Client: The target is a bacterial polymer-forming cytoskeletal protein: MNGDIELKNQSTVRGDIVIEGEHRGADRDDEISIRLDDRSTVEGDIVVEDERLRVVVYLRGGSKVLGKIKNAEVVEE

The starting nanobody, numbered sequentially along its chain, is: QVQLVESGGGLVQAGGSLRLSCVVSGSVSSIDSNGWYRQAPGKQRELVAAIFSGGIALYVDSVKGRFTISKDNAKKTVYLQMNSLKPEDTADYFCNLSDDGLRGGEVWGQGTQVTVSS

The predicted pose of the binder on its target:
Amino acid sequence: MNGDIELKNQSTVRGDIVIEGEHRGADRDDEISIRLDDRSTVEGDIVVEDERLRVVVYLRGGSKVLGKIKNAEVVEE
Amino acid sequence: QVQLVESGGGLVQAGGSLRLSCVVSGSVSSIDSNGWYRQAPGKQRELVAAIFSGGIALYVDSVKGRFTISKDNAKKTVYLQMNSLKPEDTADYFCNLSDDGLRGGEVWGQGTQVTVSS
């Protein structure tokens, strides 16, 4: 399972981002990518409800998550 | 080339429901991820929800529990079921397709207007 969503151009999420859904066996190798670029901000938490999902948050261009990132990897570029 | 067409917007009373559709057409072999965004007058476009393969969904806090994103791969259509609508949900709603094969670019539709009266 692959996925990619990008926030850029100084986008702001004014609360939390919640990733819902359950890991299926074959999905373990697939990555869900959340990319923040161009000074984009998540003001709350990023929460992945099923810790078996592989979710990676990429932070570029001065972007930030002001809350906690739970059950996801964080990569600063 | 890829095109996205949103539909299903309209005027609805607070507490009501609408279902938005986003039809993907053109030369795309698969839909890896789709997002719904909204833009109210005078504000920046903001993320609302996204759906990934396998039915994994992302929601922002303000819509969680009220909105449901889903997709039908055979019809190349992404849906946003919006329940318990509030006046602050009033906006132009846009879907997008984000795919590494588009060279980091995004494909956007022209939008569909949702107006929620109190």
């Amino acid at each position: 399972m692959n996925g990619d969503i990008e926030l850029k151009n100084q986008s702001t999420v004014r609360g939390d981002i919640v990733i819902e859904g359950e890991h299926r066996g074959a999905d373990r190798d697939d990555e869900i990518s959340i990319r923040l670029d161009d000074r984009s901000t998540v003001e709350g938490d990023i929460v992945v409800e099923d810790e078996r999902l592989r979710v990676v948050v990429y932070l570029r261009g001065g972007s930030k998550v002001l809350g906690k990132i739970k059950n996801a990897e964080v990569v600063e570029e | 080339q890829v095109q996205l067409v949103e539909s299903g917007g309209g005027l609805v009373q607070a507490g009501g429901s609408l279902r938005l559709s986003c039809v993907v057409s053109g030369s795309v072999s698969s839909i890896d991820s789709n997002g719904w965004y909204r833009q109210a007058p005078g504000k920046q476009r903001e993320l609302v929800a996204a759906i990934f393969s396998g039915g994994i969904a992302l929601y922002v806090d303000s819509v969680k529990g009220r909105f449901t994103i889903s997709k039908d791969n055979a019809k190349k259509t992404v849906y946003l079921q919006m329940n318990s609508l509030k006046p602050e949900d009033t906006a132009d709603y846009f879907c997008n397709l984000s795919d590494d094969g588009l060279r980091g670019g995004e494909v956007w539709g022209q939008g569909t207007q949702v107006t929620v009266s109190s």

Consultant: All structures and binding outcomes discussed here are computed, not measured.

Client: Assume the binder's CDR2 receives I56→E and L58→V. Is binding predicted to drop?

Consultant: Yes, it is predicted to drop sharply. In the starting design, our template, I56 rests against target M1, G21, I32 and L53, while L58 meets target I17, I19 and I34. The variant has no reliable pose. A charge and a shorter side chain probably suit this greasy surface poorly, though their effects can't be separated.

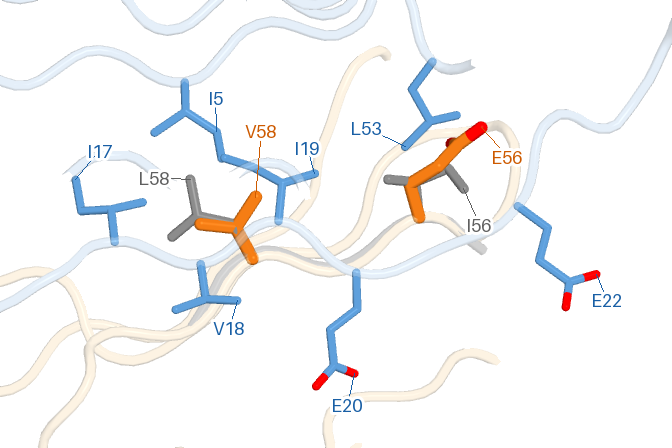
I56→E and L58→V near target I17, I19 and L53, with old side chains gray, new ones orange and target residues blue. Each close-up shows one of several predicted models, with close polar atoms joined by dashes; the text goes by what most predictions agree on, which may be fewer bonds.

Client: Which direction does predicted affinity move with G54→W and L58→I?

Consultant: Steeply downward. G54 only grazes target M1 and R24, whereas tryptophan reaches target I32. I58 keeps target I19 and picks up I5, but loses I17 and I34. Binder S53 also loses its hydrogen bond to the backbone of target N2. Either the added bulk or the altered branching could be unsettling CDR2.

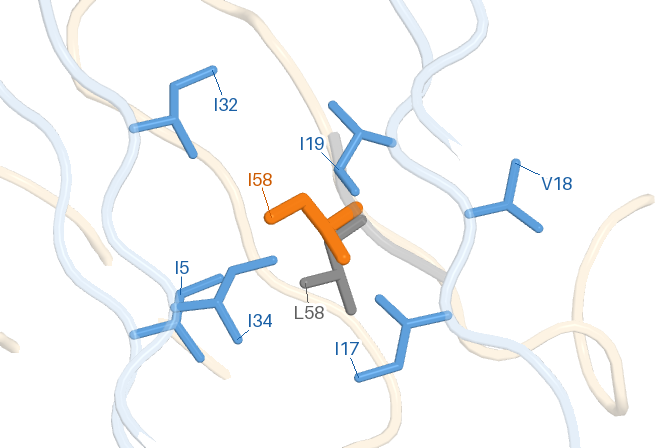
L58→I among target I5, I17, I19 and I34.

Client: Do Y59→W in CDR2 and E106→K in CDR3 compromise predicted binding relative to the template?

Consultant: Yes, severely. W59 keeps the tyrosine's backbone hydrogen bond with target V18 and its contact with target E20, adding a hydrogen bond to E20. K106 removes a like charge near target E6 and bonds to the backbone of target D4. That all looks favorable, and although binder F52, S53 and K64 lose contacts, the size of the drop isn't well explained.

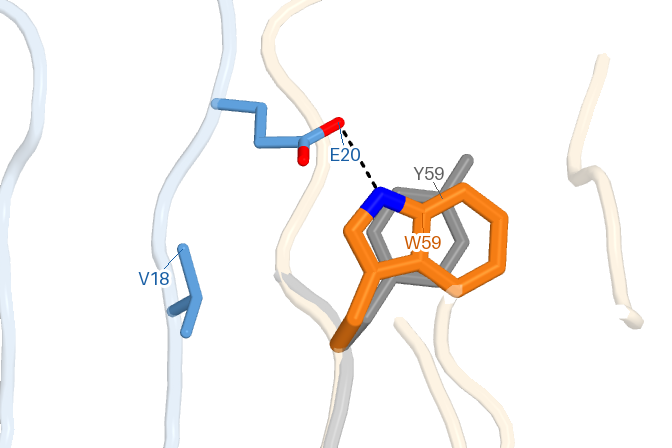
Y59→W beside target V18 and E20.

Client: Say whether S98→R in CDR3 raises predicted binding.

Consultant: It does, and this design becomes the template. Serine hardly reaches target D4. Arginine lies along target D4, I5 and E6, forming salt bridges with both acids. A long, positive side chain appears to suit this acidic stretch, outweighing the nearby positive charge of target R35 and some lost contacts at binder A50, L58 and K64.

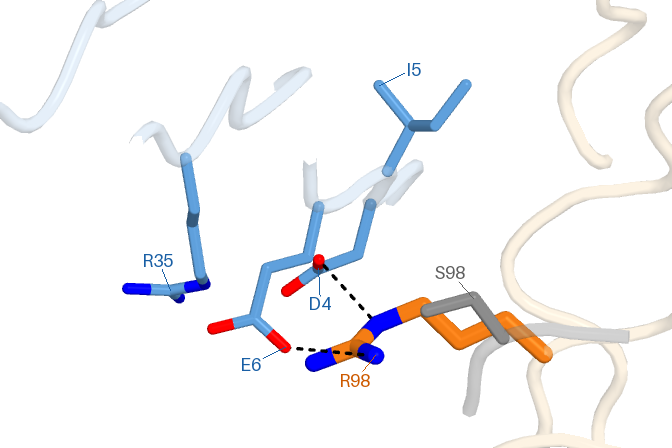
S98→R with target D4, I5, E6 and R35.

Client: Assume I56→L and L58→F are introduced. Is binding predicted to fall?

Consultant: Yes, the predicted fall is large. The template's I56 touches target G21, I32 and L53, and its L58 touches target I17 and I19, but the variant finds no dependable pose. Both replacements are hydrophobic, which suggests that shape matters as well at one or both positions.

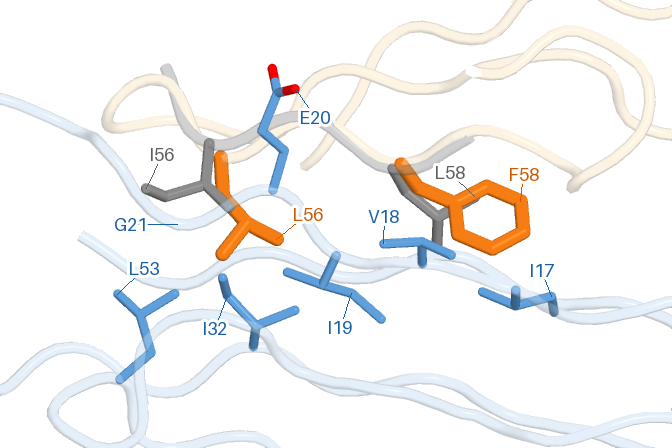
I56→L and L58→F, laid onto the template's pose, near target I17, I19, I32 and L53.

Client: Which way does predicted affinity go with D32→A in CDR1?

Consultant: It stays about level, so the template keeps D32. The aspartate sits against target D4, acid beside acid. Alanine keeps the contact, removes that repulsion and makes a backbone hydrogen bond with D4. Meanwhile, binder R98 comes near target K8, and binder R103 near target R35 and R60. Those like charges may offset any benefit.

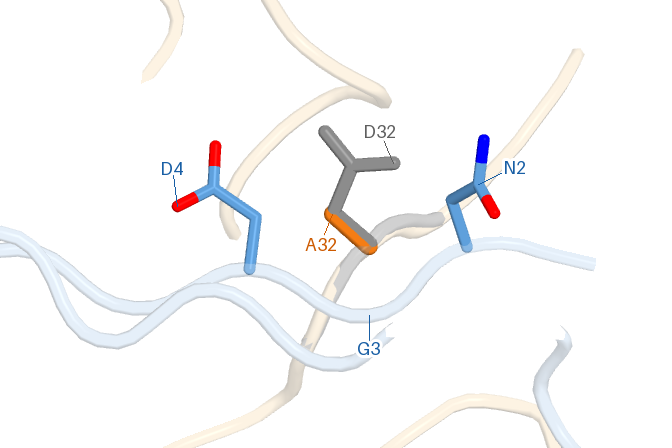
D32→A beside target N2, G3 and D4.

Client: Do G54→I and G55→I in CDR2 compromise predicted binding?

Consultant: Yes, they do. Neither glycine has a lasting target contact in the template. I54 has none either, while I55 leans on target R24. Some contacts appear elsewhere, but binder D32 leaves target D4 and binder I56 leaves target G21. Glycine allows backbone angles that isoleucine resists, so the loop may be strained.

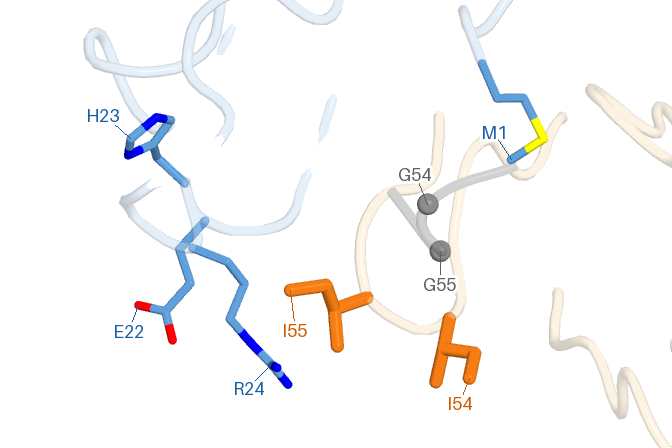
G54→I and G55→I near target M1, E22, H23 and R24.

Client: Say whether G54→F with Y59→R raises predicted binding.

Consultant: It doesn't; it lowers it. F54 gains contact with target M1. R59 keeps the backbone bond with target V18 and replaces tyrosine's packing against target E20 with a salt bridge. However, binder K64 loses its bridges to target E20 and E49, along with its V18 contact. The arginine may simply displace an existing partner, although the lost glycine could also contribute.

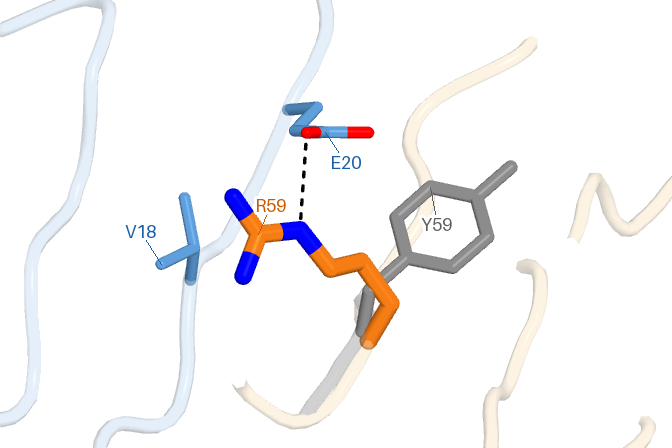
Y59→R beside target V18 and E20.

Client: Assume CDR2 takes S53→P and A57→T. Is binding predicted to drop?

Consultant: No, it's predicted to rise, and both edits join S98→R in the template. Proline gives up serine's hydrogen bond to the backbone of target N2 and instead nestles against target M1, N2 and G3. T57 retains alanine's backbone bond with target E20. Proline may steady the loop and threonine favors an extended backbone, but neither is tested alone.

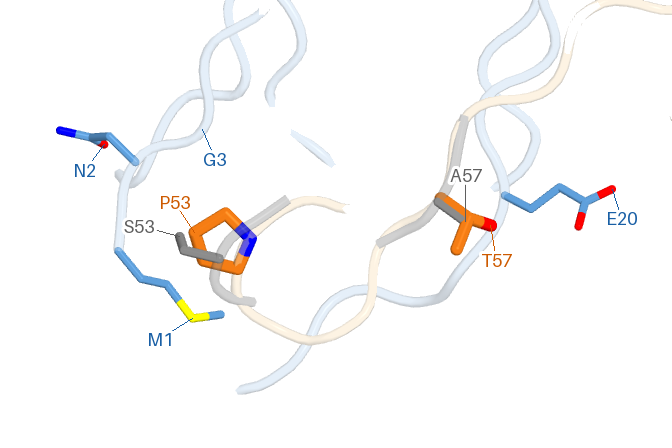
S53→P and A57→T with target M1, N2, G3 and E20.

Client: Which direction does predicted affinity move with F52→V in CDR2?

Consultant: Far downward. Phenylalanine spans target G3, D4, I5 and I32. Valine no longer reaches G3, and neighboring binder P53 comes away from target N2 and G3. New hydrogen bonds from binder S33 and Y37 don't compensate. As this is a lone edit, the loss belongs to position 52, where the broad ring probably helps seat the target's N-terminal segment.

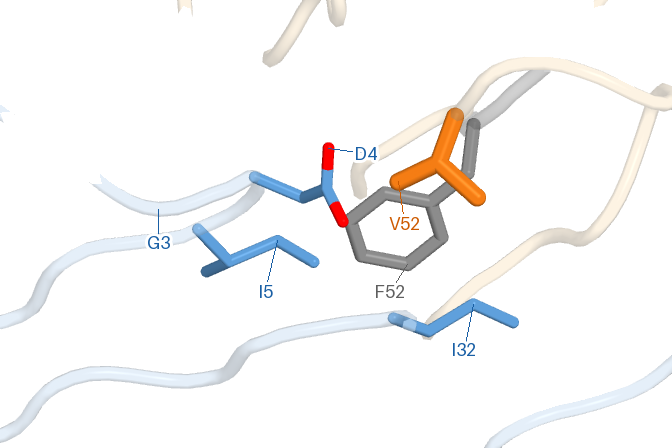
F52→V against target G3, D4, I5 and I32.

Client: Do P53→I and E106→Y compromise predicted binding against the template?

Consultant: Yes, they weaken it. Isoleucine retains only target N2 from proline's contacts. In this template E106 forms a salt bridge with target K8, which tyrosine trades for a hydrogen bond to the backbone of target E6. Binder F52 also slips off target D4, and binder R98 off target I5. Either edit could be loosening the hold on this stretch.

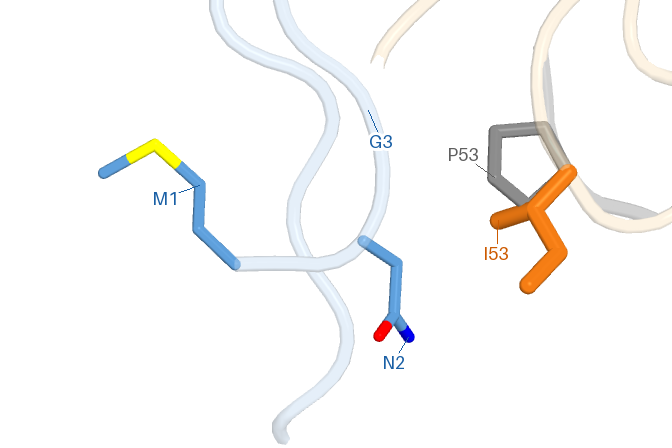
P53→I beside target M1, N2 and G3.

Client: Say whether T57→H and Y59→H raise predicted binding.

Consultant: They don't; they lower it. H57 keeps the backbone bond with target E20 and gains further hydrogen bonding and packing there. H59, though, only brushes target D16, I17 and V18, losing tyrosine's backbone bond with V18 and its contact with E20. Weaker pairing with this target strand is a plausible cause, though the edits aren't separated.

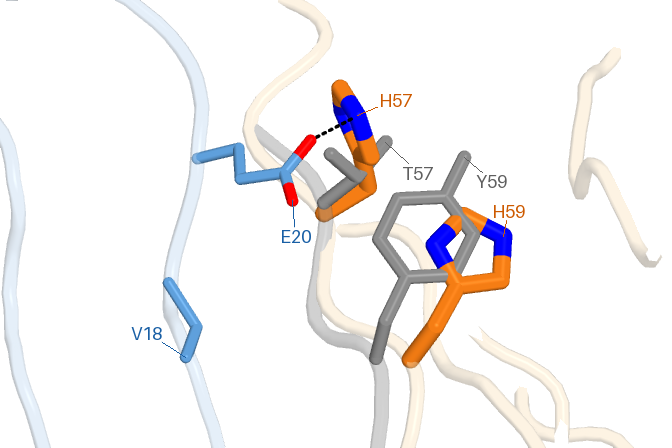
T57→H and Y59→H alongside target V18 and E20.

Client: Assume F52→L and R98→L are introduced. Is binding predicted to decline?

Consultant: Yes, a steep decline is predicted. No trustworthy pose emerges. The pair removes both the ring covering target G3, D4, I5 and I32 and the charge bridging target D4 and E6. Leucine supplies neither, so both losses may count.

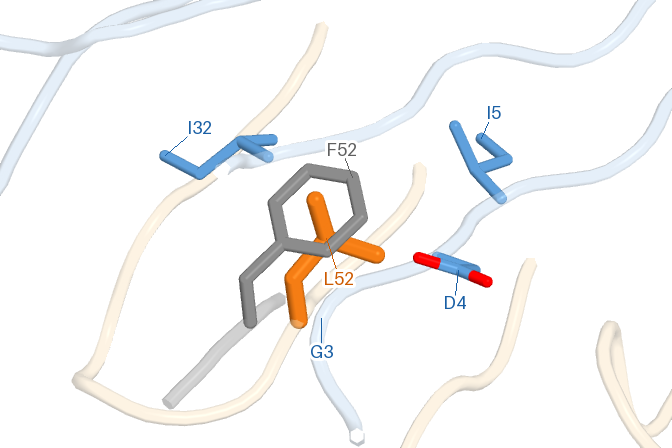
F52→L near target G3, D4, I5 and I32.

Client: Where does predicted affinity go with S33→K in CDR1 and F52→T?

Consultant: Sharply downward. Serine hydrogen-bonds to the backbone of target D4, whereas lysine merely skims G3 and D4, forming no salt bridge despite the opposite charge. T52 keeps only target D4, letting go of G3, I5 and I32. That fits a need for the ring, with the lost serine bond possibly adding to the cost.

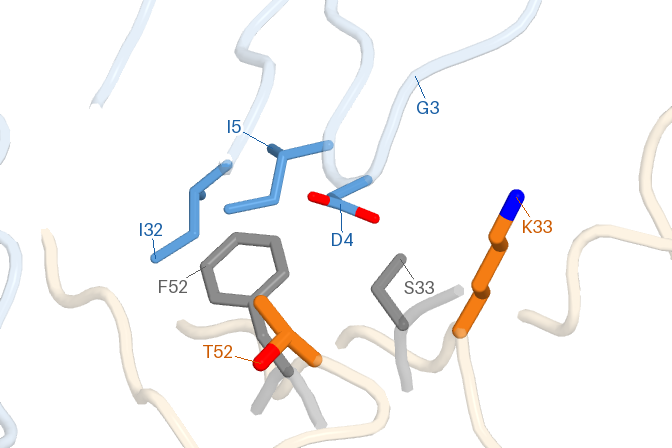
S33→K and F52→T near target G3, D4, I5 and I32.

Client: Do F52→N and T57→E compromise predicted binding?

Consultant: Yes, heavily. The variant has no convincing pose, so I can only reason from the template. Asparagine puts a small polar group where phenylalanine meets target I5 and I32. Glutamate brings an acid to the position whose backbone pairs with target E20, itself an acid. Either could be unfavorable.

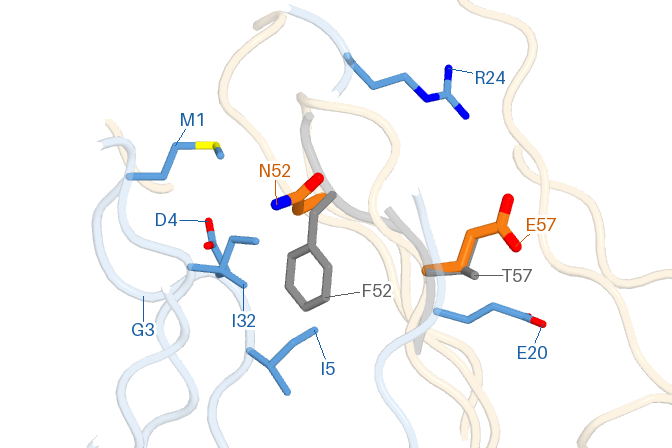
F52→N and T57→E with target G3, D4, I5, E20 and I32.

Client: Say whether D32→E and S33→I raise predicted binding.

Consultant: They don't; they lower it greatly. In this template D32 touches target D4 and shares a backbone hydrogen bond with it, while E32 has no persistent contact. I33 meets target G3 but loses serine's bond to the D4 backbone. CDR1 thus gives up its hydrogen bonding to D4, perhaps because larger side chains can't sit so close.

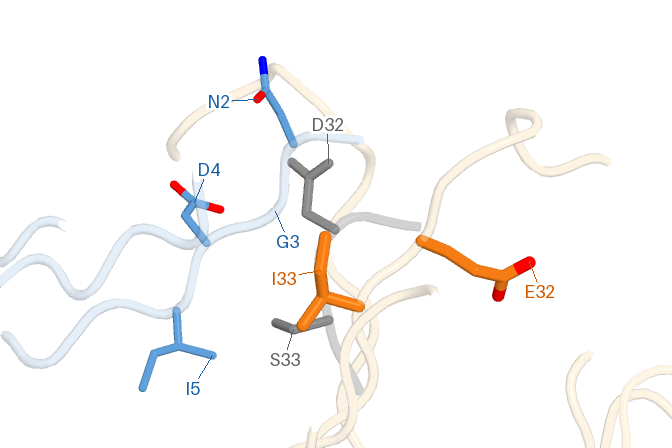
D32→E and S33→I beside target N2, G3, D4 and I5.

Client: Assume D32→A is made on the present template. Is binding predicted to drop?

Consultant: No, it's predicted to stay about level again, and the template is unchanged. Alanine preserves the backbone bond and contact with target D4, removes the like charge and also touches target G3. The backbone seems to matter more here than the acid does.

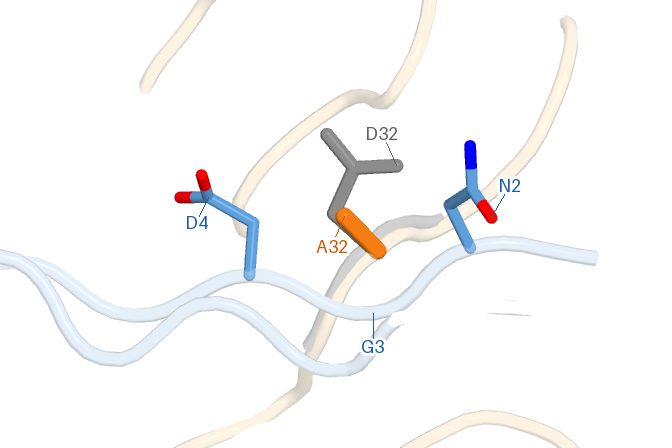
D32→A next to target N2, G3 and D4.

Client: Which design comes out best overall?

Consultant: The one carrying S53→P, A57→T and S98→R. It is predicted to bind far better than the start, with a confidently modelled interface: QVQLVESGGGLVQAGGSLRLSCVVSGSVSSIDSNGWYRQAPGKQRELVAAIFPGGITLYVDSVKGRFTISKDNAKKTVYLQMNSLKPEDTADYFCNLRDDGLRGGEVWGQGTQVTVSS

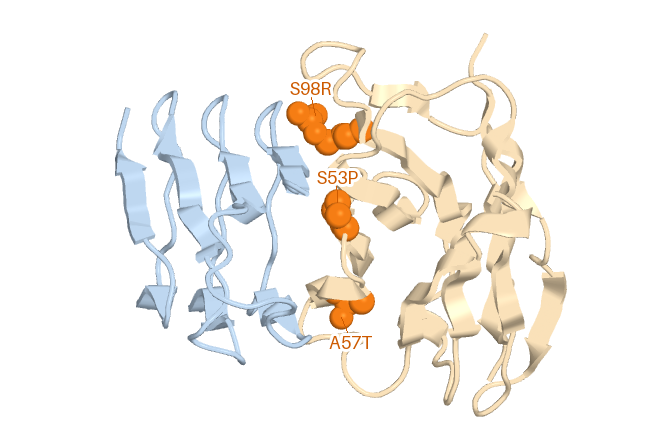
The whole final complex, with the target pale blue, the binder pale orange and side chains that differ from the start as orange spheres.

Client: What does this target want from a binder?

Consultant: The predictions favor a close fit along its N-terminal segment. That means an aromatic ring at binder 52 over target G3, I5 and I32, and a long positive side chain at 98 to bridge target D4 and E6. Those have support from single edits. Small residues at binder 32 and 33 hydrogen-bond to the D4 backbone, with aspartate and alanine about equal at 32. P53 and T57 are favored as a pair.

Along the target's I17 to E20 strand, the predictions favor backbone pairing through binder 57 and 59, with tyrosine at 59 and K64 bridging target E20. Binder I56 and L58 cover the adjoining hydrophobic surface. The framework also contributes, with L47 against target I5 and L7 and V60 against target V13, while E106 in CDR3 pairs with target K8.

They disfavor shrinking F52. Designs that put bulk at glycines 54 and 55, enlarge 32 and 33, or replace I56, L58, Y59 or E106 also fare worse, though that evidence comes from paired edits. A new hydrogen bond or salt bridge is not expected to be enough when established contacts are lost along the way.